# Fitting a helical minibinder to a bacterial secondary thiamine-phosphate synthase

A surface that mixes hydrocarbon with charge poses a chemical problem: a binder must cover the oily groups without stranding polar ones away from water. This site on a bacterial secondary thiamine-phosphate synthase enzyme is such a surface, with leucines, alanines and phenylalanines lying among acidic side chains.

Target sequence: MKLSEVSVRTGRRYEFVSITEEVRRAVARSGVREGVCVVSSSHTTAAVTVNEDYDPDVARDLTAASEALINALDVSFEHAEGNSDSHLLASLFGQSETLLVRDGELQLGRWQGVFLAEFDGPRDRTVRVAVLAG

Starting binder, 70 residues: SMLEDLYRRLAGRALVFARAQFDASGHKDKAELERILQKARDSLAKAKNADEVLQAIADLLEDFLKLMSQ

Predicted starting complex, target first:
Amino acid sequence: MKLSEVSVRTGRRYEFVSITEEVRRAVARSGVREGVCVVSSSHTTAAVTVNEDYDPDVARDLTAASEALINALDVSFEHAEGNSDSHLLASLFGQSETLLVRDGELQLGRWQGVFLAEFDGPRDRTVRVAVLAG
Amino acid sequence: SMLEDLYRRLAGRALVFARAQFDASGHKDKAELERILQKARDSLAKAKNADEVLQAIADLLEDFLKLMSQ
């Protein structure tokens, strides 16, 4: 297993930040030709998800969609406010993605990318990239 | 649409999340959970656009959180 980390600085409470190129570089550095790449957040308030990484409006729409979902809930959170929405959204999007590696390259569809989804920013976040030969 | 496809993926995750949290909690009213989940699946099947899918997810999560507060 080849483990590396990607550092992401986020500037807003909800933000989707592309880490596609950082993950590609981690795969390239791993020396793994055939296998899997696991991209994982260890943060309970940030997620890792795959979506379109071509049109920059998509990340903005995902942010707006996340806000719309929370605003549609008629629920009063009882903990430290501003934080329960973050845990819920991170759980829904998920903390990790598993991607294929072939010919030493991360396998993504033509328009796909890997995002760190921030739900409790601004923060400095760490995403772990594990590349396993298979 | 892309937005509708996103919301449908989130709906699937929300259904799994609700069941997993219910099972972990020790809550006893499984019949109410199943009713909430089936209502959400029915709404998703009828939904015709992204807004309707979003509303189905919101209704699911609201019903689920109310159940878990009991």

Every structure and binding verdict here comes from computation, not from experiment. Each round mutates the running best, initially the starting binder, and only mutations that improve on it are kept.

## Round 1: A58W/L61W/E62Y

Problem. On binder helix 3, Ala58 touches target Ala72, Leu61 meets target Leu69 and Leu73, and Glu62 rests on target Asp74. What if all three become aromatic?

Solution. The variant is predicted to bind worse, and no reliable complex emerges. Crowding is plausible, but no single mutation can be blamed.

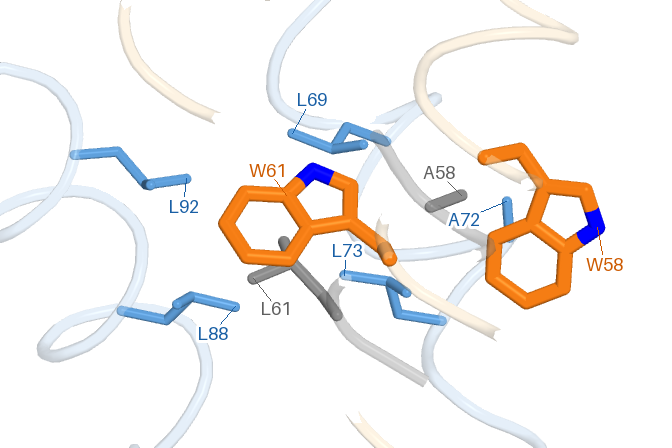
L61W and A58W near target Leu69, Ala72 and Leu73, with old side chains gray, new ones orange and target residues blue. These views use one predicted model apiece and draw its polar contacts as dashes; the description keeps to bonds found in a majority of the models.

## Round 2: L54F

Problem. Binder Leu54, on helix 3, lies against target Ala68 and Leu69. How does phenylalanine compare?

Solution. The predicted effect is neutral. The ring covers the same pair, apparently adding little. Binder Arg9 gains a hydrogen bond to the target Val50 backbone, and binder Lys66 a salt bridge with target Asp74, without net benefit.

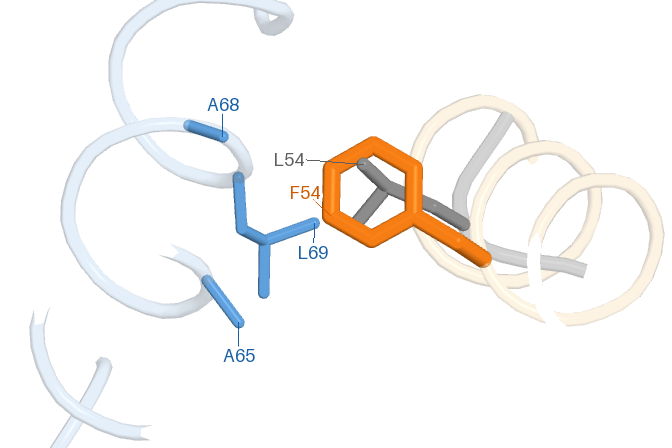
L54F beside target Ala65, Ala68 and Leu69.

## Round 3: M2E

Problem. Binder Met2, on helix 1, grazes target Asn51 and Glu52. What does glutamate do here?

Solution. The designs are about level by the score. Glu2 sits near the like charge of target Asp55, while binder Leu10 picks up target Leu92. Water around the helix end may soften the repulsion.

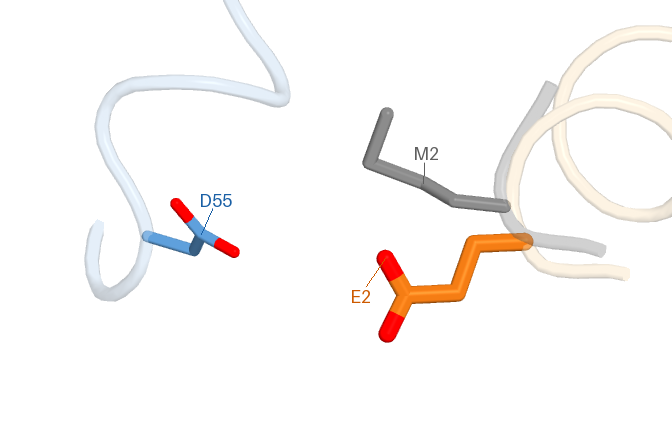
M2E near target Asp55, with the old binder laid onto the new pose.

## Round 4: M2Q

Problem. What if the same loosely placed binder Met2 becomes glutamine, polar but uncharged?

Solution. Predicted binding hardly moves. Gln2 skims target Glu52 and Val58, and binder Leu65 reaches target Phe77. Position 2 probably buries too little surface to matter much.

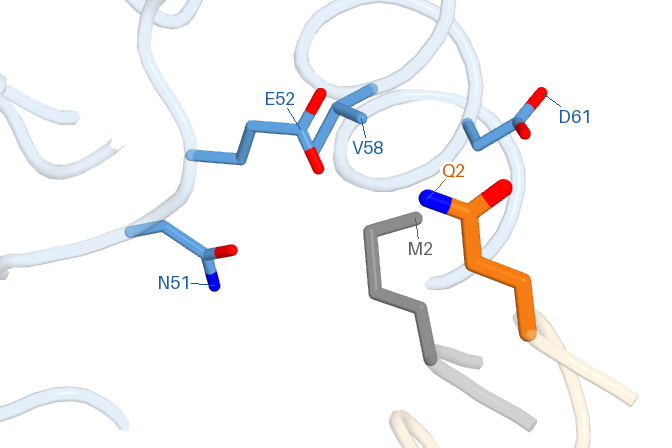
M2Q among target Asn51, Glu52, Val58 and Asp61.

## Round 5: L54A

Problem. What follows from trimming binder Leu54, over target Ala68 and Leu69, to alanine?

Solution. The variant is predicted to bind about equally well. Ala54 only brushes target Leu69, but helix 1 may compensate: binder Met2 meets target Asp61, binder Leu3 meets target Ala65, and binder Tyr7 hydrogen-bonds to that alanine's backbone.

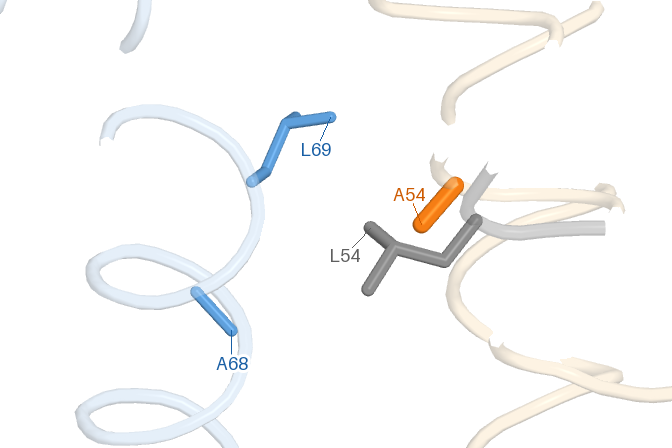
L54A facing target Ala68 and Leu69.

## Round 6: L54I

Problem. Isoleucine moves the branch of binder Leu54 nearer the backbone. Does that matter against target Ala68 and Leu69?

Solution. By the score, it makes little difference. Ile54 keeps both contacts, and binder Leu10 adds target Leu92. This position seems tolerant of different hydrophobic shapes.

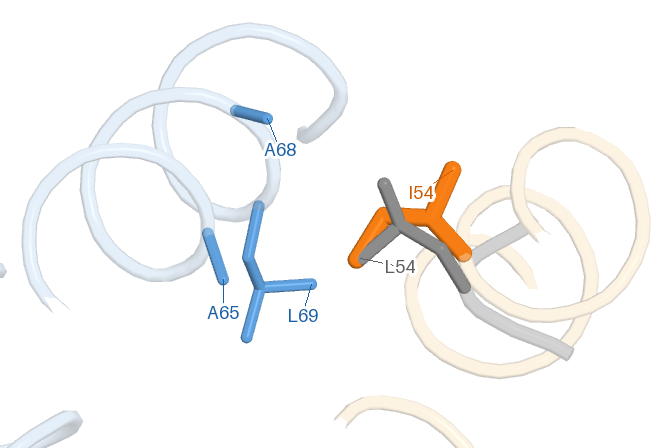
L54I beside target Ala65, Ala68 and Leu69.

## Round 7: E62A

Problem. Binder Glu62 lies against another acid, target Asp74. What happens when alanine replaces it?

Solution. The predicted effect is neutral. Ala62 scarcely reaches target Leu73 and Val75, and binder Arg13 stops packing against target Phe93. Lost contact may cancel any relief from repulsion.

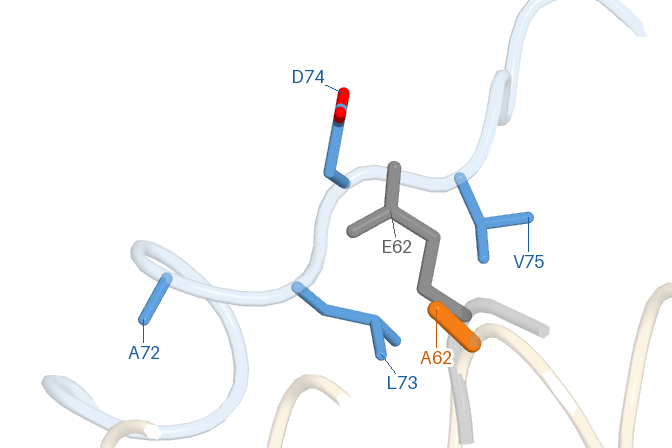
E62A near target Leu73, Asp74 and Val75.

## Round 8: E62T

Problem. What if binder Glu62, still facing target Asp74, becomes threonine?

Solution. This variant is superior by the score and becomes the running best. Thr62 touches target Asp74 and hydrogen-bonds to its backbone, while binder Lys66 forms a salt bridge with its side chain. Binder Arg13 again loses its packing against target Phe93. Neither charge removal in round 7 nor that bridge in round 2 sufficed, so threonine's hydrogen bond and fit probably matter.

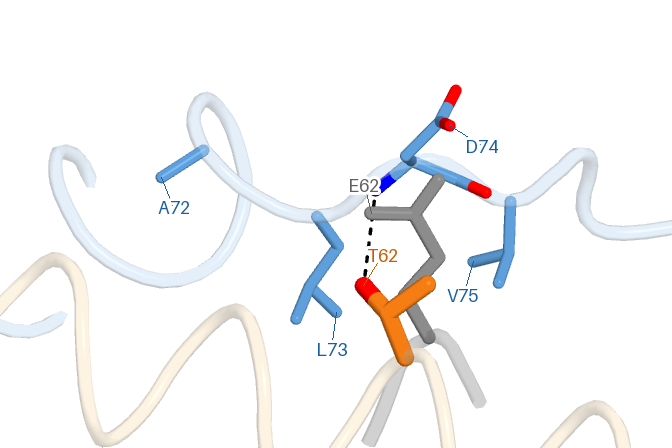
E62T near target Leu73, Asp74 and Val75.

## Round 9: L54K

Problem. Binder Leu54 covers the nonpolar target Ala68 and Leu69. How does a charged lysine fare?

Solution. It is predicted to bind far better, and L54K is kept. Lys54 touches the same pair, presumably through its hydrocarbon stem. The helix 1 contacts of round 5 return, while binder Arg13 loses a salt bridge with target Glu97 and binder Leu61 leaves target Leu69.

The contacts do not explain so large a gain, since alanine brought the same additions. Longer-range attraction to this acidic target is one possibility.

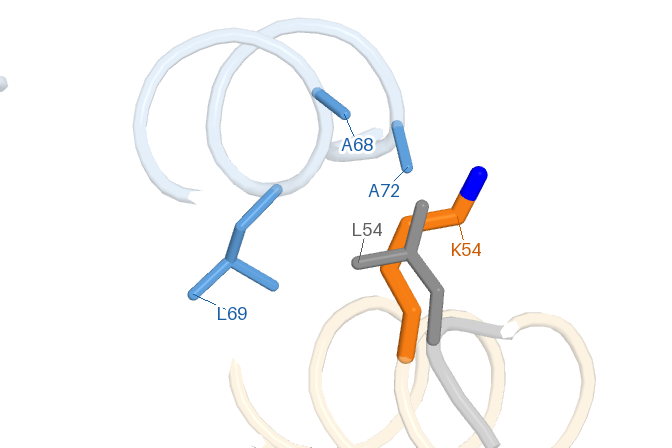
L54K beside target Ala68, Leu69 and Ala72.

## Round 10: R13N

Problem. Binder Arg13, on helix 1, leans on target Leu92 and hydrogen-bonds to the backbones of target Leu92 and Phe93. What does the shorter asparagine change?

Solution. Predicted binding stays about the same. Asn13 keeps both interactions with target Leu92 but drops the bond to Phe93, suggesting that this bond contributes little.

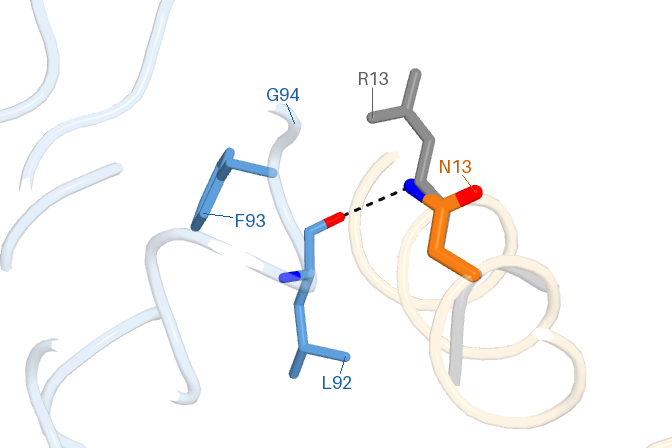
R13N next to target Leu92, Phe93 and Gly94.

## Round 11: F17W/Q55M/I57L

Problem. On binder helix 1, Phe17 covers target Leu88, Ser91 and Leu92. On helix 3, Gln55 grazes target Ala72 and Ile57 meets target Leu69. What do tryptophan, methionine and leucine, respectively, do?

Solution. The predicted effect is positive, and all three carry forward. Trp17 lies on target Leu88 and Ser91, Met55 on target Ala72, and Leu57 on target Leu69. Binder Leu61 gains target Leu69 and Leu92, although binder Leu3, Arg13 and Ala58 lose some packing. A better overall hydrophobic fit is likely, but the credit cannot be divided.

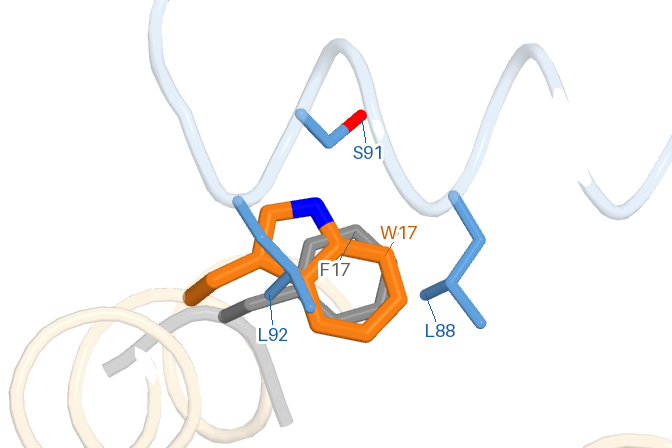
F17W beside target Leu88, Ser91 and Leu92.

## Round 12: M2E/L3K/Y7D

Problem. On binder helix 1, Met2 touches target Asp61, Leu3 skims target Asp61 and Ala65, and Tyr7 rests on that alanine and hydrogen-bonds to its backbone. What if all three become charged?

Solution. The result is far inferior by the score, and the binder cannot be placed with confidence. M2E was tolerated on an earlier design, so suspicion falls on the other mutations or the combination. Aspartate probably cannot replace tyrosine's reach and nonpolar surface.

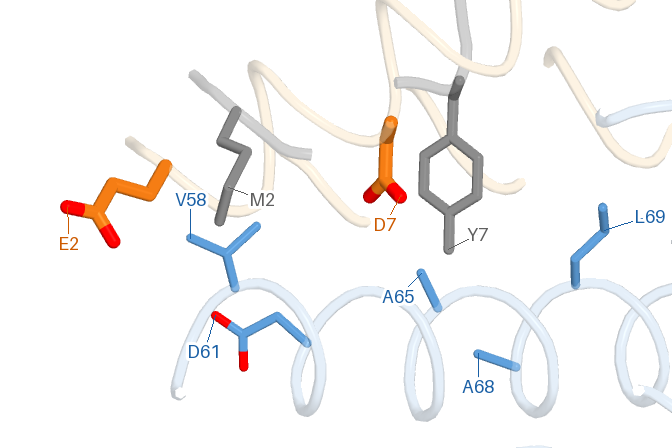
Y7D and M2E near target Val58, Asp61 and Ala65.

## Round 13: M2V/A58V/L65F

Problem. Binder Met2 meets target Asp61, and binder Ala58 meets target Ala72. Further along helix 3, Leu65 lightly touches target Val75, Phe77 and Leu88. How do two valines and a phenylalanine compare?

Solution. The variant is predicted to bind worse. Phe65 engages all three neighbours, Val58 covers target Ala72 and Leu73, and Val2 just reaches target Val58. However, binder Lys54 and Met55 lose their packing against target Ala68, Leu69 and Ala72. Added bulk may lever that end of helix 3 away, though no mutation is isolated.

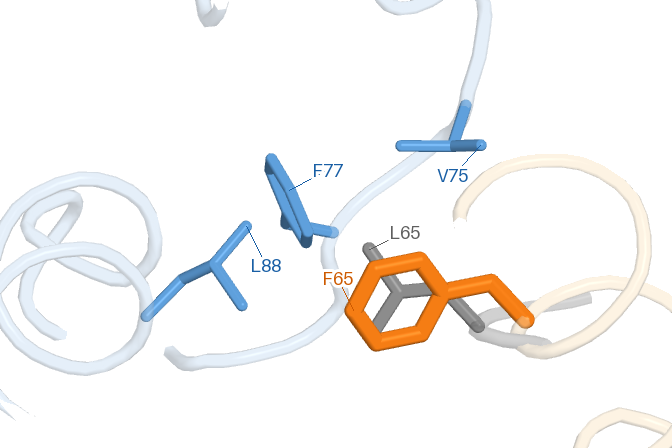
L65F among target Val75, Phe77 and Leu88.

## Round 14: A14M

Problem. Binder Ala14, on helix 1, has only glancing contact with target Leu92. What does the longer methionine do?

Solution. The predicted effect is negative. Met14 does settle against target Leu92, so the contacts leave the decline unexplained. The space may suit a small residue.

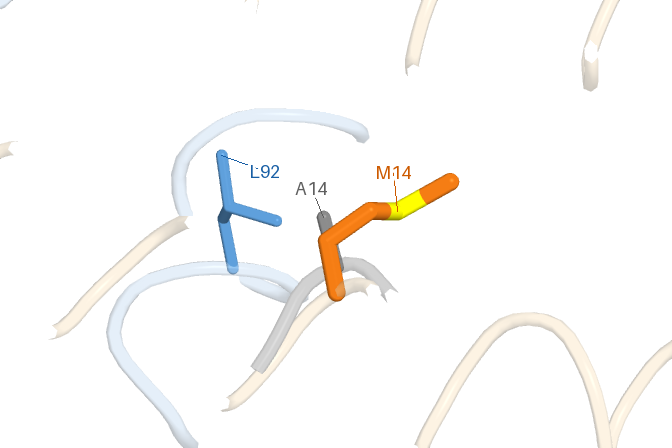
A14M facing target Leu92.

## Round 15: L10K

Problem. Binder Leu10, on helix 1, sits against target Leu92 and Phe93. How does lysine fare here?

Solution. It is predicted to bind far worse. Lys10 keeps both neighbours and hydrogen-bonds to the target Leu92 backbone, but binder Arg9 loses its bond to target Val50, and binder Leu61 leaves target Leu92. Burying a charge among hydrophobic residues probably costs more than the new bond repays.

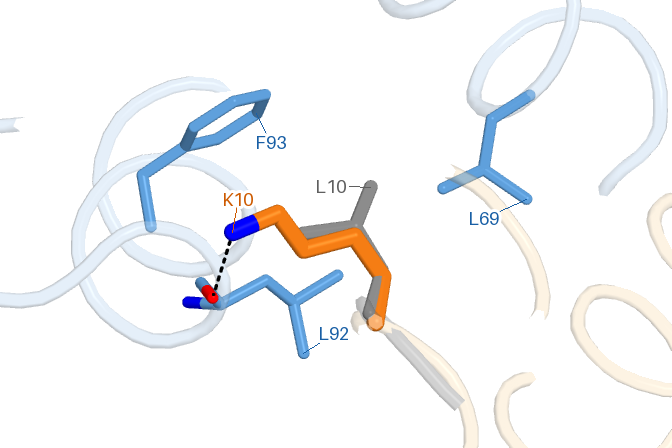
L10K among target Leu69, Leu92 and Phe93.

## Round 16: M2F

Problem. Binder Met2 rests on target Asp61. What changes with phenylalanine?

Solution. The score is essentially unchanged. Phe2 lies against target Val58 and Leu62, while binder Arg9 loses its bond to target Val50. These changes may offset each other, or position 2 may simply matter little.

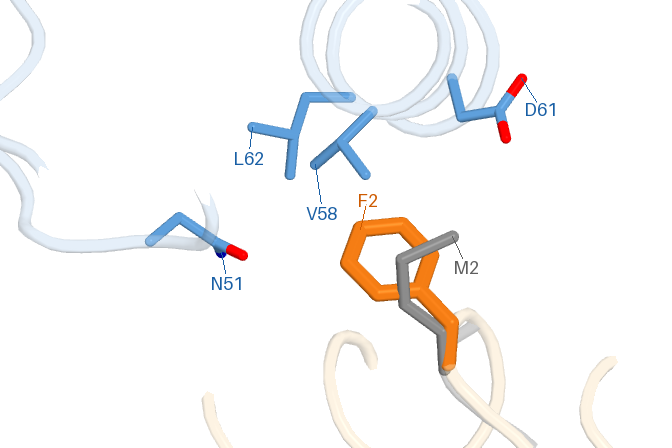
M2F near target Val58, Asp61 and Leu62.

## What this target wants from a binder

The best design overall carries F17W/L54K/Q55M/I57L/E62T. It is predicted to bind far better than the start, with a confidently modelled interface.

Final sequence: SMLEDLYRRLAGRALVWARAQFDASGHKDKAELERILQKARDSLAKAKNADEVKMALADLLTDFLKLMSQ

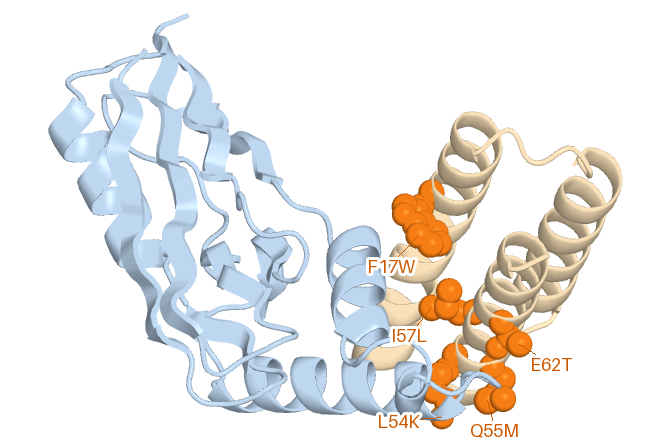
The final complex, with the target pale blue, the binder pale orange and side chains that differ from the start as orange spheres.

The predictions favor a hydrophobic centre, with binder Leu6, Leu10, Leu57 and Leu61 together covering target Leu62, Leu69, Leu73, Leu88, Leu92 and Phe93. Binder Trp17 and Met55 extend it, though they are supported only as a set with Leu57.

Around that centre, the favored design hydrogen-bonds to the target backbone through binder Tyr7, Arg9, Arg13 and Thr62, and pairs binder Lys66 with target Asp74. The clearest individual preferences are a short, hydroxyl-bearing threonine at binder position 62 and a long, positive lysine at 54. Position 2 accepts varied side chains, and 13 accepts asparagine.

The predictions disfavor lysine at binder position 10, methionine at 14, and charging 2, 3 and 7 together. They also disfavor the tested combinations that enlarge 58 along with 61 and 62, or with 65.